Client: My target is a DUF1652 domain-containing protein from Pseudomonas: MMTISFQEARQIIELSFVPLACECKEEEQGITVRLFHAQSGEPQLVVTAIAPERYASIRAISQLVLEIRQELSVAKLRKQMSYSL

The starting design is a 94-residue minibinder: SMKVVELPEEDKKFLEKLFGKGVEAKVSKNFAIFEFYDKKRGQYLLLVVDLGSEPIEIHFFSLNPKDLEAYRKKGKKYADEIKKIAKRLRAKLN

In silico complex, binder last:
């Protein structure tokens, strides 16, 4: 049975967020994805406890990436709303 | 792990005409990955050919989800050529 390896999944995920820097850390229960600005190191989003099935195939990774981008957009909007008050 | 590979010039020109300049390719037994910069939309584009699937699948990853349908339409139109390029790259692995 053919599945995507963690290293292949990591390469795809990290490339999907360029020019934002992306770090995928493998943990016992899955992965954590950290997004940050490459030059400043300013954190943008951290998504923890991503279960292995979420990156076990290209189709799963495609959905995961879209969901992380939605979370990133919400985080940016929340900061903008907080500042304007 | 995936190996960075040099595209034959003819294949590079074909892909760059379709998706954007500066294509870089990585390949393994199961995947060929192509990264482009799409100047028209001002974004990077990742094209993944899943050589391990039957049938072979083509996937696009872009920063703007609204553009994905346009990329998929072009990918469908040229699917046979894209798959042939990916297969040739896999065949060069030692």
């Amino acid at each position: 049975m053919m599945t995507i390896s963690f290293q292949e999944a990591r390469q795809i995920i990290e490339l999907s967020f360029v020019p934002l820097a992306c770090e995928c850390k493998e943990e016992e229960q899955g992965i954590t994805v950290r997004l940050f600005h490459a030059q400043s190191g300013e954190p943008q989003l951290v998504v923890t406890a991503i279960a292995p099935e979420r990156y076990a195939s290209i189709r799963a990774i495609s959905q995961l990436v879209l969901e992380i981008r939605q979370e990133l957009s919400v985080a940016k909007l929340r900061k903008q709303m907080s500042y304007s008050l | 792990s995936m190996k960075v590979v040099e595209l034959p010039e003819e294949d590079k020109k074909f892909l760059e005409k379709l998706f954007g300049k500066g294509v870089e390719a990585k390949v393994s037994k199961n995947f060929a990955i192509f990264e482009f910069y799409d100047k028209k939309r001002g974004q990077y584009l990742l094209l993944v050919v899943d050589l391990g699937s039957e049938p072979i699948e083509i996937h696009f990853f872009s920063l703007n989800p609204k553009d994905l349908e346009a990329y998929r339409k072009k990918g469908k139109k040229y699917a046979d050529e894209i798959k042939k390029i990916a297969k040739r790259l896999r065949a060069k692995l030692n």

How does it sit?

Consultant: Every structure and binding outcome here comes from computation, not measurement. The binder lays a sheet across the target's helices. Its Phe31, Ile33, Leu46, Val48 and Phe61 cover a hydrophobic patch around target Ile12, Leu15 and Ile58. Among the polar contacts, binder Ser28 hydrogen-bonds to target Glu8, and binder Glu57 pairs with target Arg59. Each variant is compared with the incumbent, the best design so far.

Client: Binder Ile33, on the second strand, rests against target Ile12. Does I33L compromise binding relative to the start?

Consultant: Yes, it is predicted to, and no reliable bound arrangement emerges. Isoleucine branches close to the backbone, which may suit this strand better than leucine's shape.

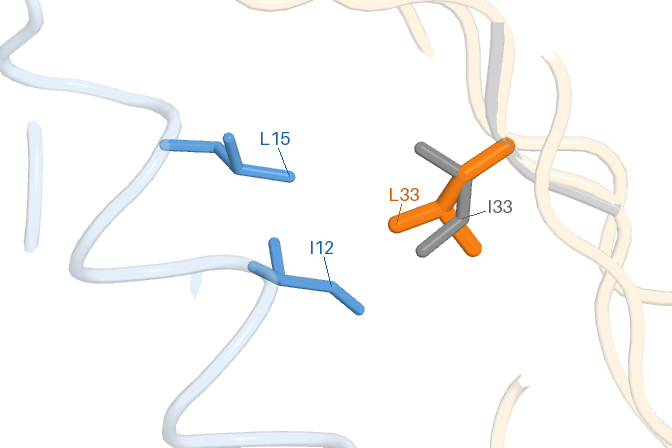
I33L laid onto the earlier pose, with the old side chain gray, the new one orange, and target Ile12 and Leu15 blue. These views use one predicted model apiece and draw its polar contacts as dashes; the discussion ignores those that don't recur across predictions.

Client: Binder Asn30 sits in a loop without a lasting target contact. Rate N30D: helps, hurts, or neutral?

Consultant: It hurts predicted binding, and the binder's placement becomes uncertain. The contacts don't explain why.

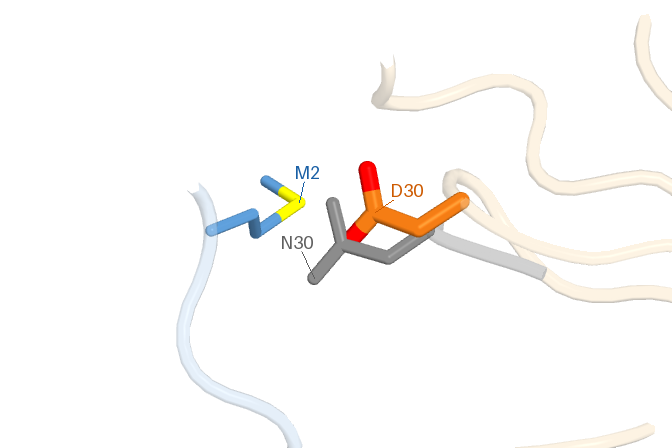
N30D with target Met2.

Client: What's the verdict on E57K, at the fourth-strand glutamate that forms a salt bridge with target Arg59?

Consultant: Unfavourable, with weaker predicted binding and no dependable pose. Lysine probably turns an attraction into repulsion between positive charges.

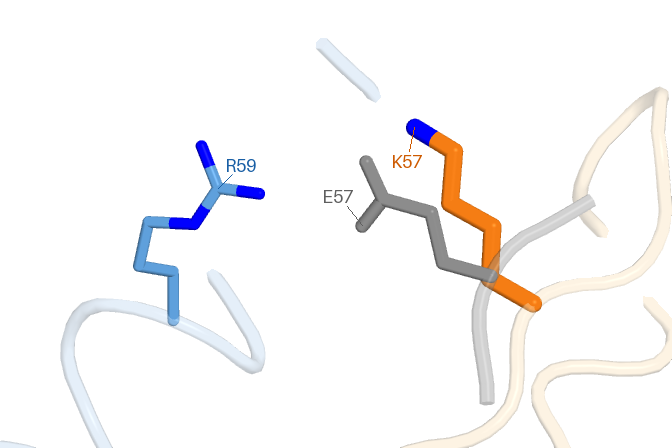
E57K with target Arg59.

Client: Would E57G with F61E be a stronger or a weaker candidate? Glu57 holds that bridge, while Phe61, on the same strand, touches target Ile12, Ser16, Ile61, Ser62 and Val65.

Consultant: Weaker, the prediction suggests, with no settled placement. Losing the bridge and putting a charge into a largely hydrophobic site could both be costly, but their effects can't be separated.

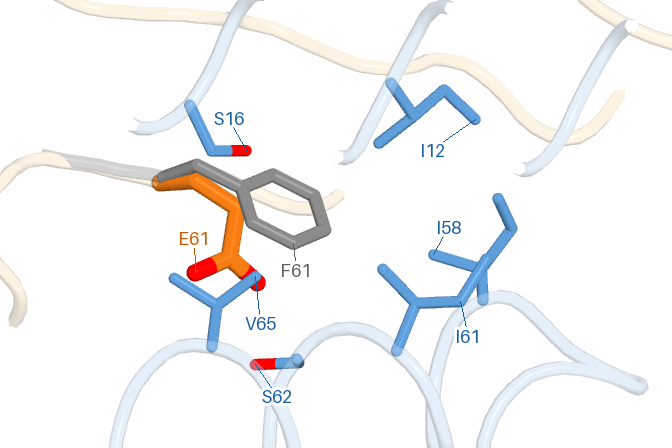
F61E laid onto the earlier pose, among target Ile12, Ser16, Ile58, Ile61, Ser62 and Val65.

Client: How does E57N, a neutral replacement for the partner of target Arg59, compare with the incumbent in affinity?

Consultant: It is predicted to fall short, and its pose is unresolved. Asparagine is polar but shorter and uncharged, so glutamate's charge or reach seems to matter.

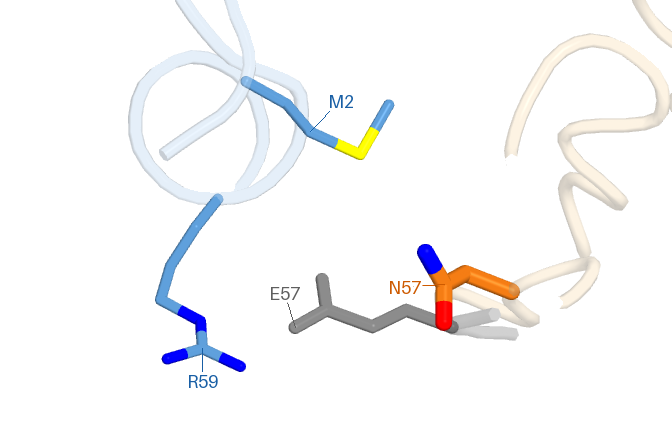
E57N with target Met2 and Arg59.

Client: Binder Leu46, on the third strand, contacts target Ile12 and Leu15, and binder Ser62 makes a backbone hydrogen bond to target Arg69. Does L46T with S62Q compromise binding?

Consultant: Yes, as modelled, and no clear pose remains. The smaller, more polar threonine may cover the patch poorly, though glutamine could contribute. The start remains the incumbent.

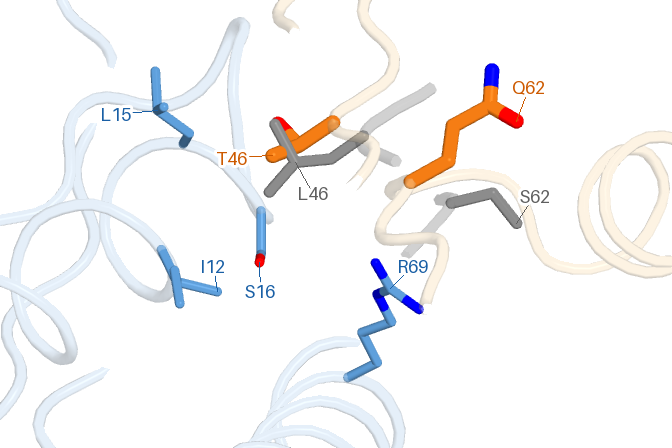
L46T and S62Q with target Ile12, Leu15, Ser16 and Arg69.

Client: Binder Phe31, on the second strand, lies against target Ile4, Glu8 and Ile58. How do you rate F31L?

Consultant: It helps predicted binding and is carried forward. Leu31 keeps target Glu8 and Ile58 and trades Ile4 for Ile12. Elsewhere, binder Lys26 gains a hydrogen bond to target Gln11, and binder Asp50 meets target Ile58. A smaller hydrophobic side chain may let the sheet settle closer.

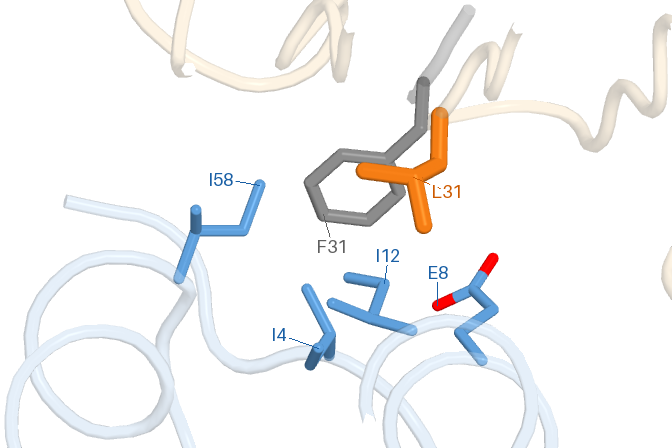
F31L with target Ile4, Glu8, Ile12 and Ile58.

Client: What's the verdict on K26S, at the first-strand lysine now bonded to target Gln11?

Consultant: Unfavourable, with much weaker predicted binding. Serine still bonds to Gln11, but binder Leu31 loses target Ile12. Lysine's length or charge apparently supplies something that the hydrogen bond alone doesn't.

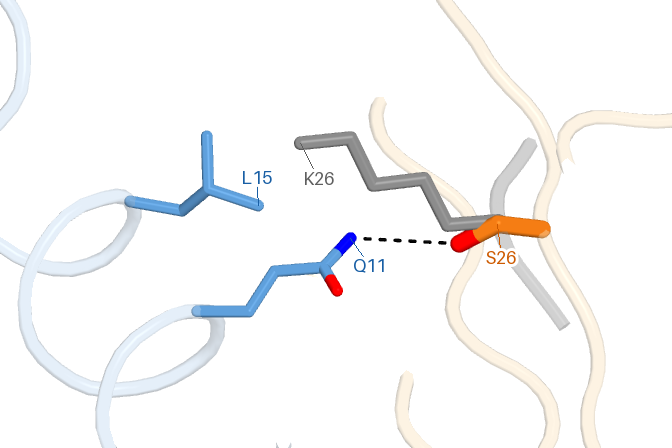
K26S with target Gln11 and Leu15.

Client: The binder's own Met2, in a loop, leans on target Glu8 and Gln11. Would M2N be stronger or weaker?

Consultant: Far weaker by prediction, with no trustworthy pose. Methionine's flexible chain can lie along the carbon portions of those polar residues, which short, polar asparagine probably does poorly.

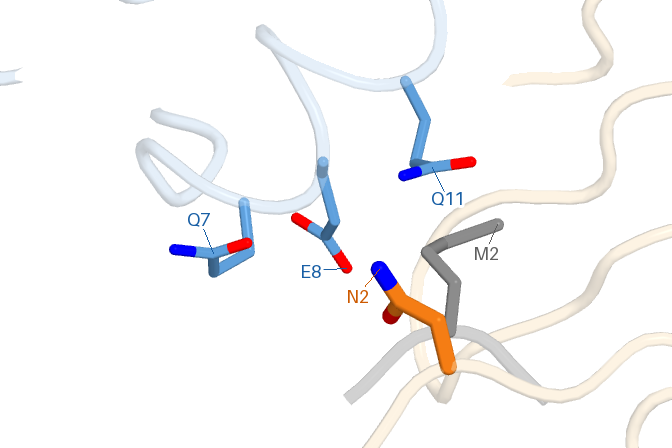
M2N laid onto the earlier pose, beside target Gln7, Glu8 and Gln11.

Client: Binder Ser28 hydrogen-bonds to target Glu8 from a loop. I would like to know how S28H compares with the incumbent.

Consultant: Its predicted affinity falls far short. Histidine touches Glu8 without the hydrogen bond. Binder His59 gains target Arg59, but binder Lys26, Leu31 and Phe61 lose target Gln11, Ile12 and Ile58, respectively. The ring likely needs more room and shifts the interface.

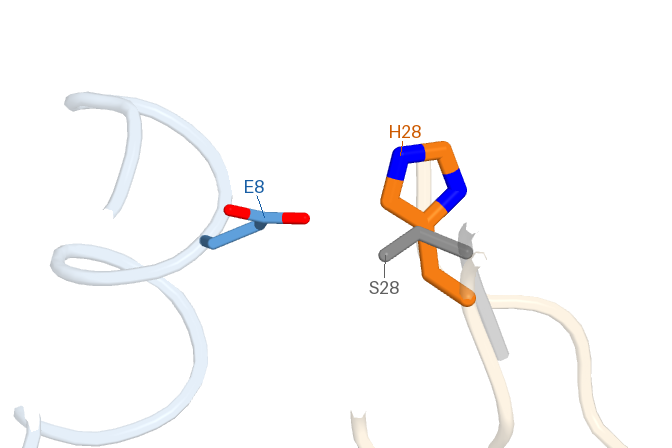
S28H with target Glu8.

Client: Does E57R, again replacing the salt-bridge partner of target Arg59, compromise binding?

Consultant: Yes, severely in the prediction, which finds no convincing placement. As with lysine, facing positive charges are the likely trouble.

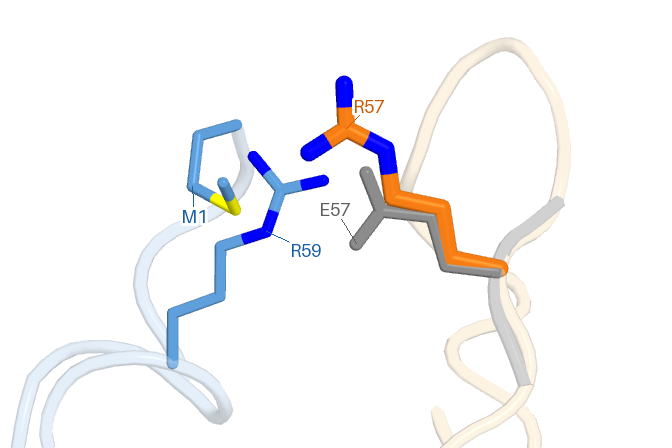
E57R laid onto the earlier pose, near target Met1 and Arg59.

Client: Binder Leu46 covers target Ile12 and Leu15, and binder Phe61 now meets target Ile12, Ile58, Ile61, Ser62 and Val65. Rate L46G with F61H: helps, hurts, or neutral?

Consultant: It hurts predicted binding greatly and leaves the pose undetermined. Glycine removes a side chain and can destabilize a strand, while histidine offers a smaller, more polar ring. Either could undermine the hydrophobic centre.

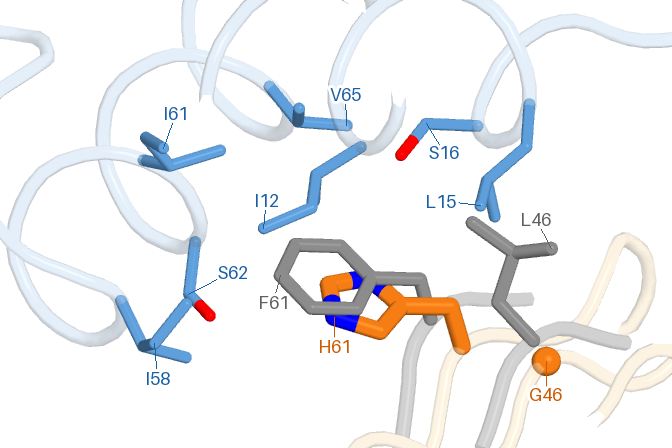
F61H and L46G with target Ile12, Leu15, Ser16, Ile58, Ile61, Ser62 and Val65.

Client: And the verdict on E57W, putting a large aromatic in place of the glutamate paired with target Arg59?

Consultant: Unfavourable, with far weaker computed binding. Tryptophan finds no lasting target contact, suggesting that bulk cannot stand in for the charge pair.

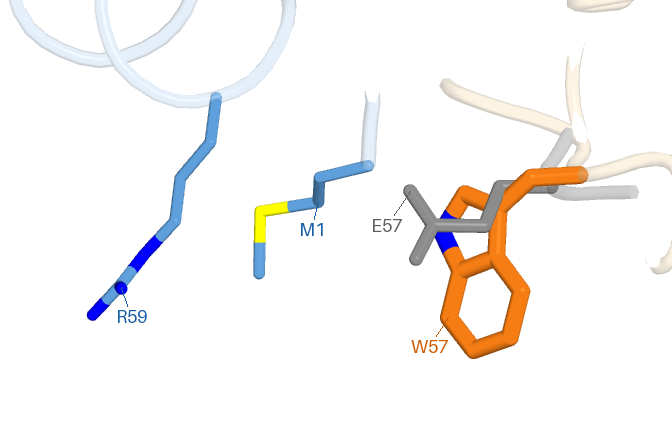
E57W with target Met1 and Arg59.

Client: Would L46F, enlarging the side chain over target Ile12 and Leu15, make a stronger or a weaker candidate?

Consultant: A much weaker one, as modelled. Phe46 keeps target Leu15 but exchanges Ile12 for Val18. Binder Phe61 and Pro65 gain target Ser16 and Arg69, respectively, yet binder Leu31 and Val48 both lose target Ile12, and the Lys26 hydrogen bond goes. The ring may prop the sheet away from Ile12.

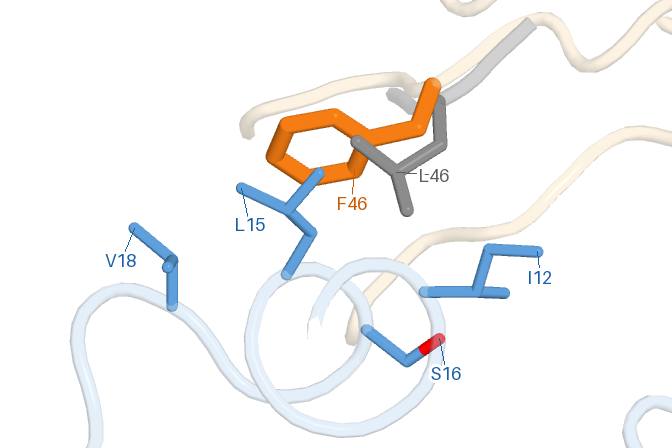
L46F with target Ile12, Leu15, Ser16 and Val18.

Client: With F31L in place, binder Asn30 touches target Met2. How does N30D compare in this setting?

Consultant: It falls short in predicted affinity. Aspartate keeps that contact, but binder Met2 loses target Gln11 and binder Leu31 loses target Ile12. Repulsion from nearby target Glu8 might account for both N30D results.

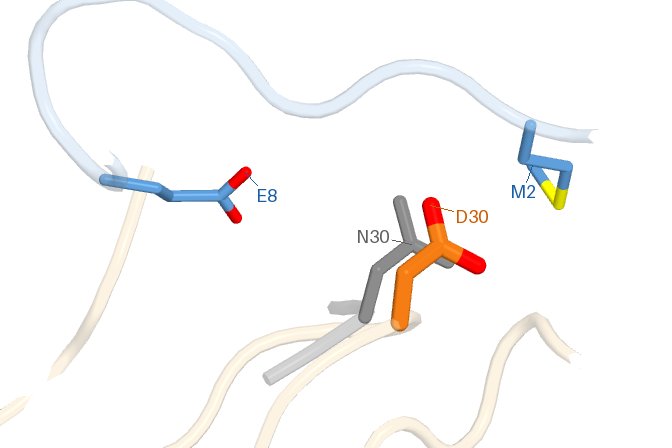
N30D with target Met2 and Glu8.

Client: Binder Glu35, on the second strand, only grazes target Leu15 and Val18. Does E35L compromise binding?

Consultant: No, it's a large predicted improvement, and it joins F31L in the incumbent. Leu35 rests against Val18 in a target loop. It probably helps by putting a hydrophobic side chain where a charged one bordered a nonpolar surface, since shielding an unpaired charge from water is costly.

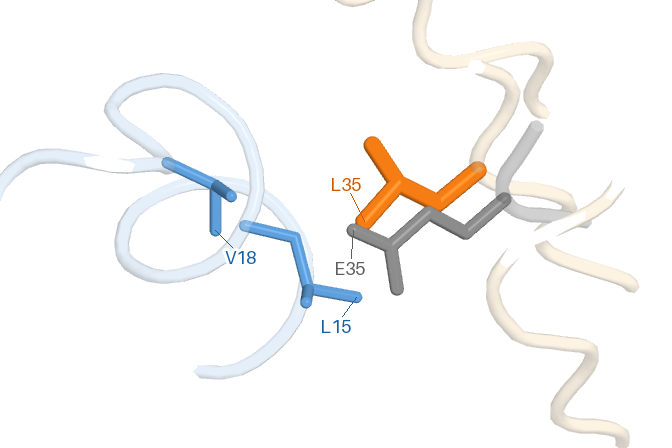
E35L with target Leu15 and Val18.

Client: Binder Asn30 now brushes target Glu8, and binder Ile33 lightly meets target Gln11, Ile12 and Leu15. How do you rate N30Y with I33T?

Consultant: It hurts predicted binding badly. Tyr30 reaches target Met2, while Thr33 has no persistent contact. Binder Phe61 gains target Ser16, but binder Met2 loses target Glu8 and binder Lys26 lets go of target Gln11. Added bulk in the loop or lost hydrophobic surface on the strand could be responsible.

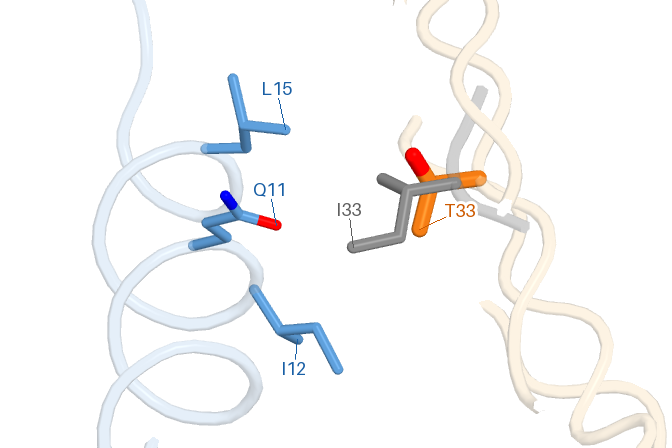
I33T with target Gln11, Ile12 and Leu15.

Client: What's the verdict on L35M with F60Q? Leu35 contacts target Val18, while binder Phe60, on the fourth strand, has no regular target partner.

Consultant: Unfavourable, with much weaker binding expected. Met35 shifts to target Leu15, binder Leu63 gains target Arg69, and binder Lys26 loses its packing against target Gln11. Phe60 may support the binder's own fold, so methionine can't be singled out.

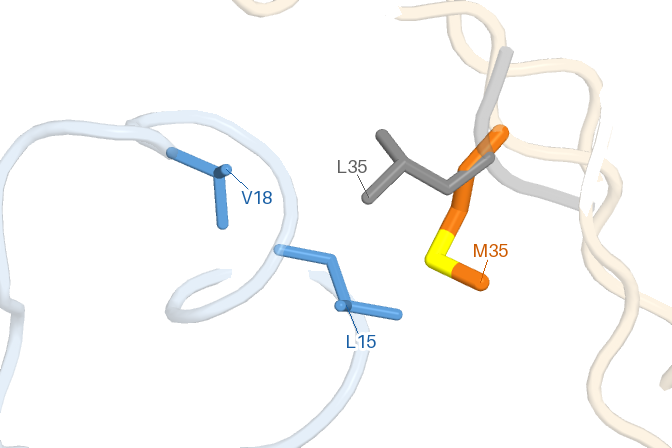
L35M with target Leu15 and Val18.

Client: Binder Ser62 ends the fourth strand with its backbone bond to target Arg69, which binder Leu63 just skims from the following loop. Would S62P with L63S be stronger or weaker?

Consultant: Stronger, the prediction suggests, and both are kept. Pro62 retains the backbone bond, and Ser63 grazes target Val18 and Arg69. Binder Pro65 gains target Arg69, while binder Val48 loses target Ile58. Proline may stiffen the strand's end, or serine may suit the loop better, but neither is tested alone.

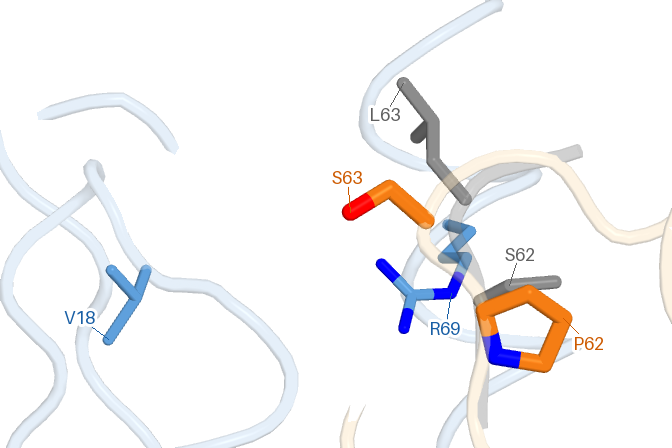
S62P and L63S with target Val18 and Arg69.

Client: Which design is best overall?

Consultant: The one carrying F31L, E35L, S62P and L63S. It is predicted to bind far better than the start, with a confidently modelled interface.

Its sequence is: SMKVVELPEEDKKFLEKLFGKGVEAKVSKNLAIFLFYDKKRGQYLLLVVDLGSEPIEIHFFPSNPKDLEAYRKKGKKYADEIKKIAKRLRAKLN

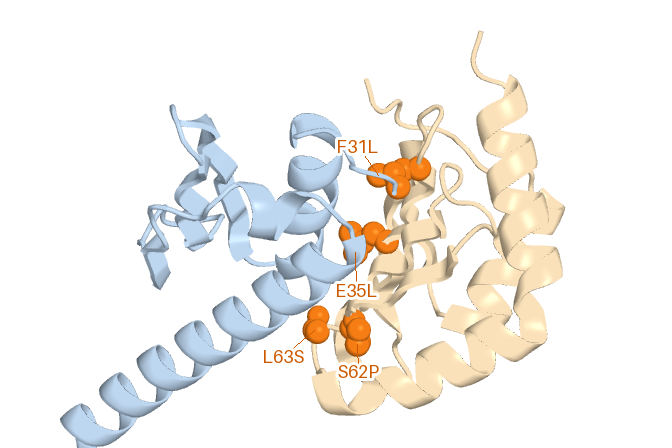
The final complex, with the target pale blue, the binder pale orange, and side chains that differ from the start as orange spheres.

Client: What does this target want from a binder?

Consultant: The predictions favour a well-fitted hydrophobic face. Binder Phe61 spans target Ile12, Ile58, Ile61, Ser62 and Val65, binder Leu46 and Val48 also cover Ile12, and binder Leu35 and Tyr44 extend the face to target Val18. Leucine is preferred to phenylalanine at binder positions 31 and 46, and strongly to glutamate at 35, while isoleucine beats leucine at 33. Small or polar replacements at 33, 46 and 61 fare poorly, though that evidence comes only from paired changes.

Around that face, they favour binder Met2 and Lys26 against target Gln11, a small hydrogen-bonding serine at binder position 28 for target Glu8, and binder Pro62 together with Ser63 near target Arg69. Binder Glu57 outranks every replacement tried, probably by complementing target Arg59, although that salt bridge is not among the final design's steady contacts. They argue against positive or neutral residues at binder position 57, aspartate at 30, shorter side chains at 2 and 26, and bulky rings at 28 and 46.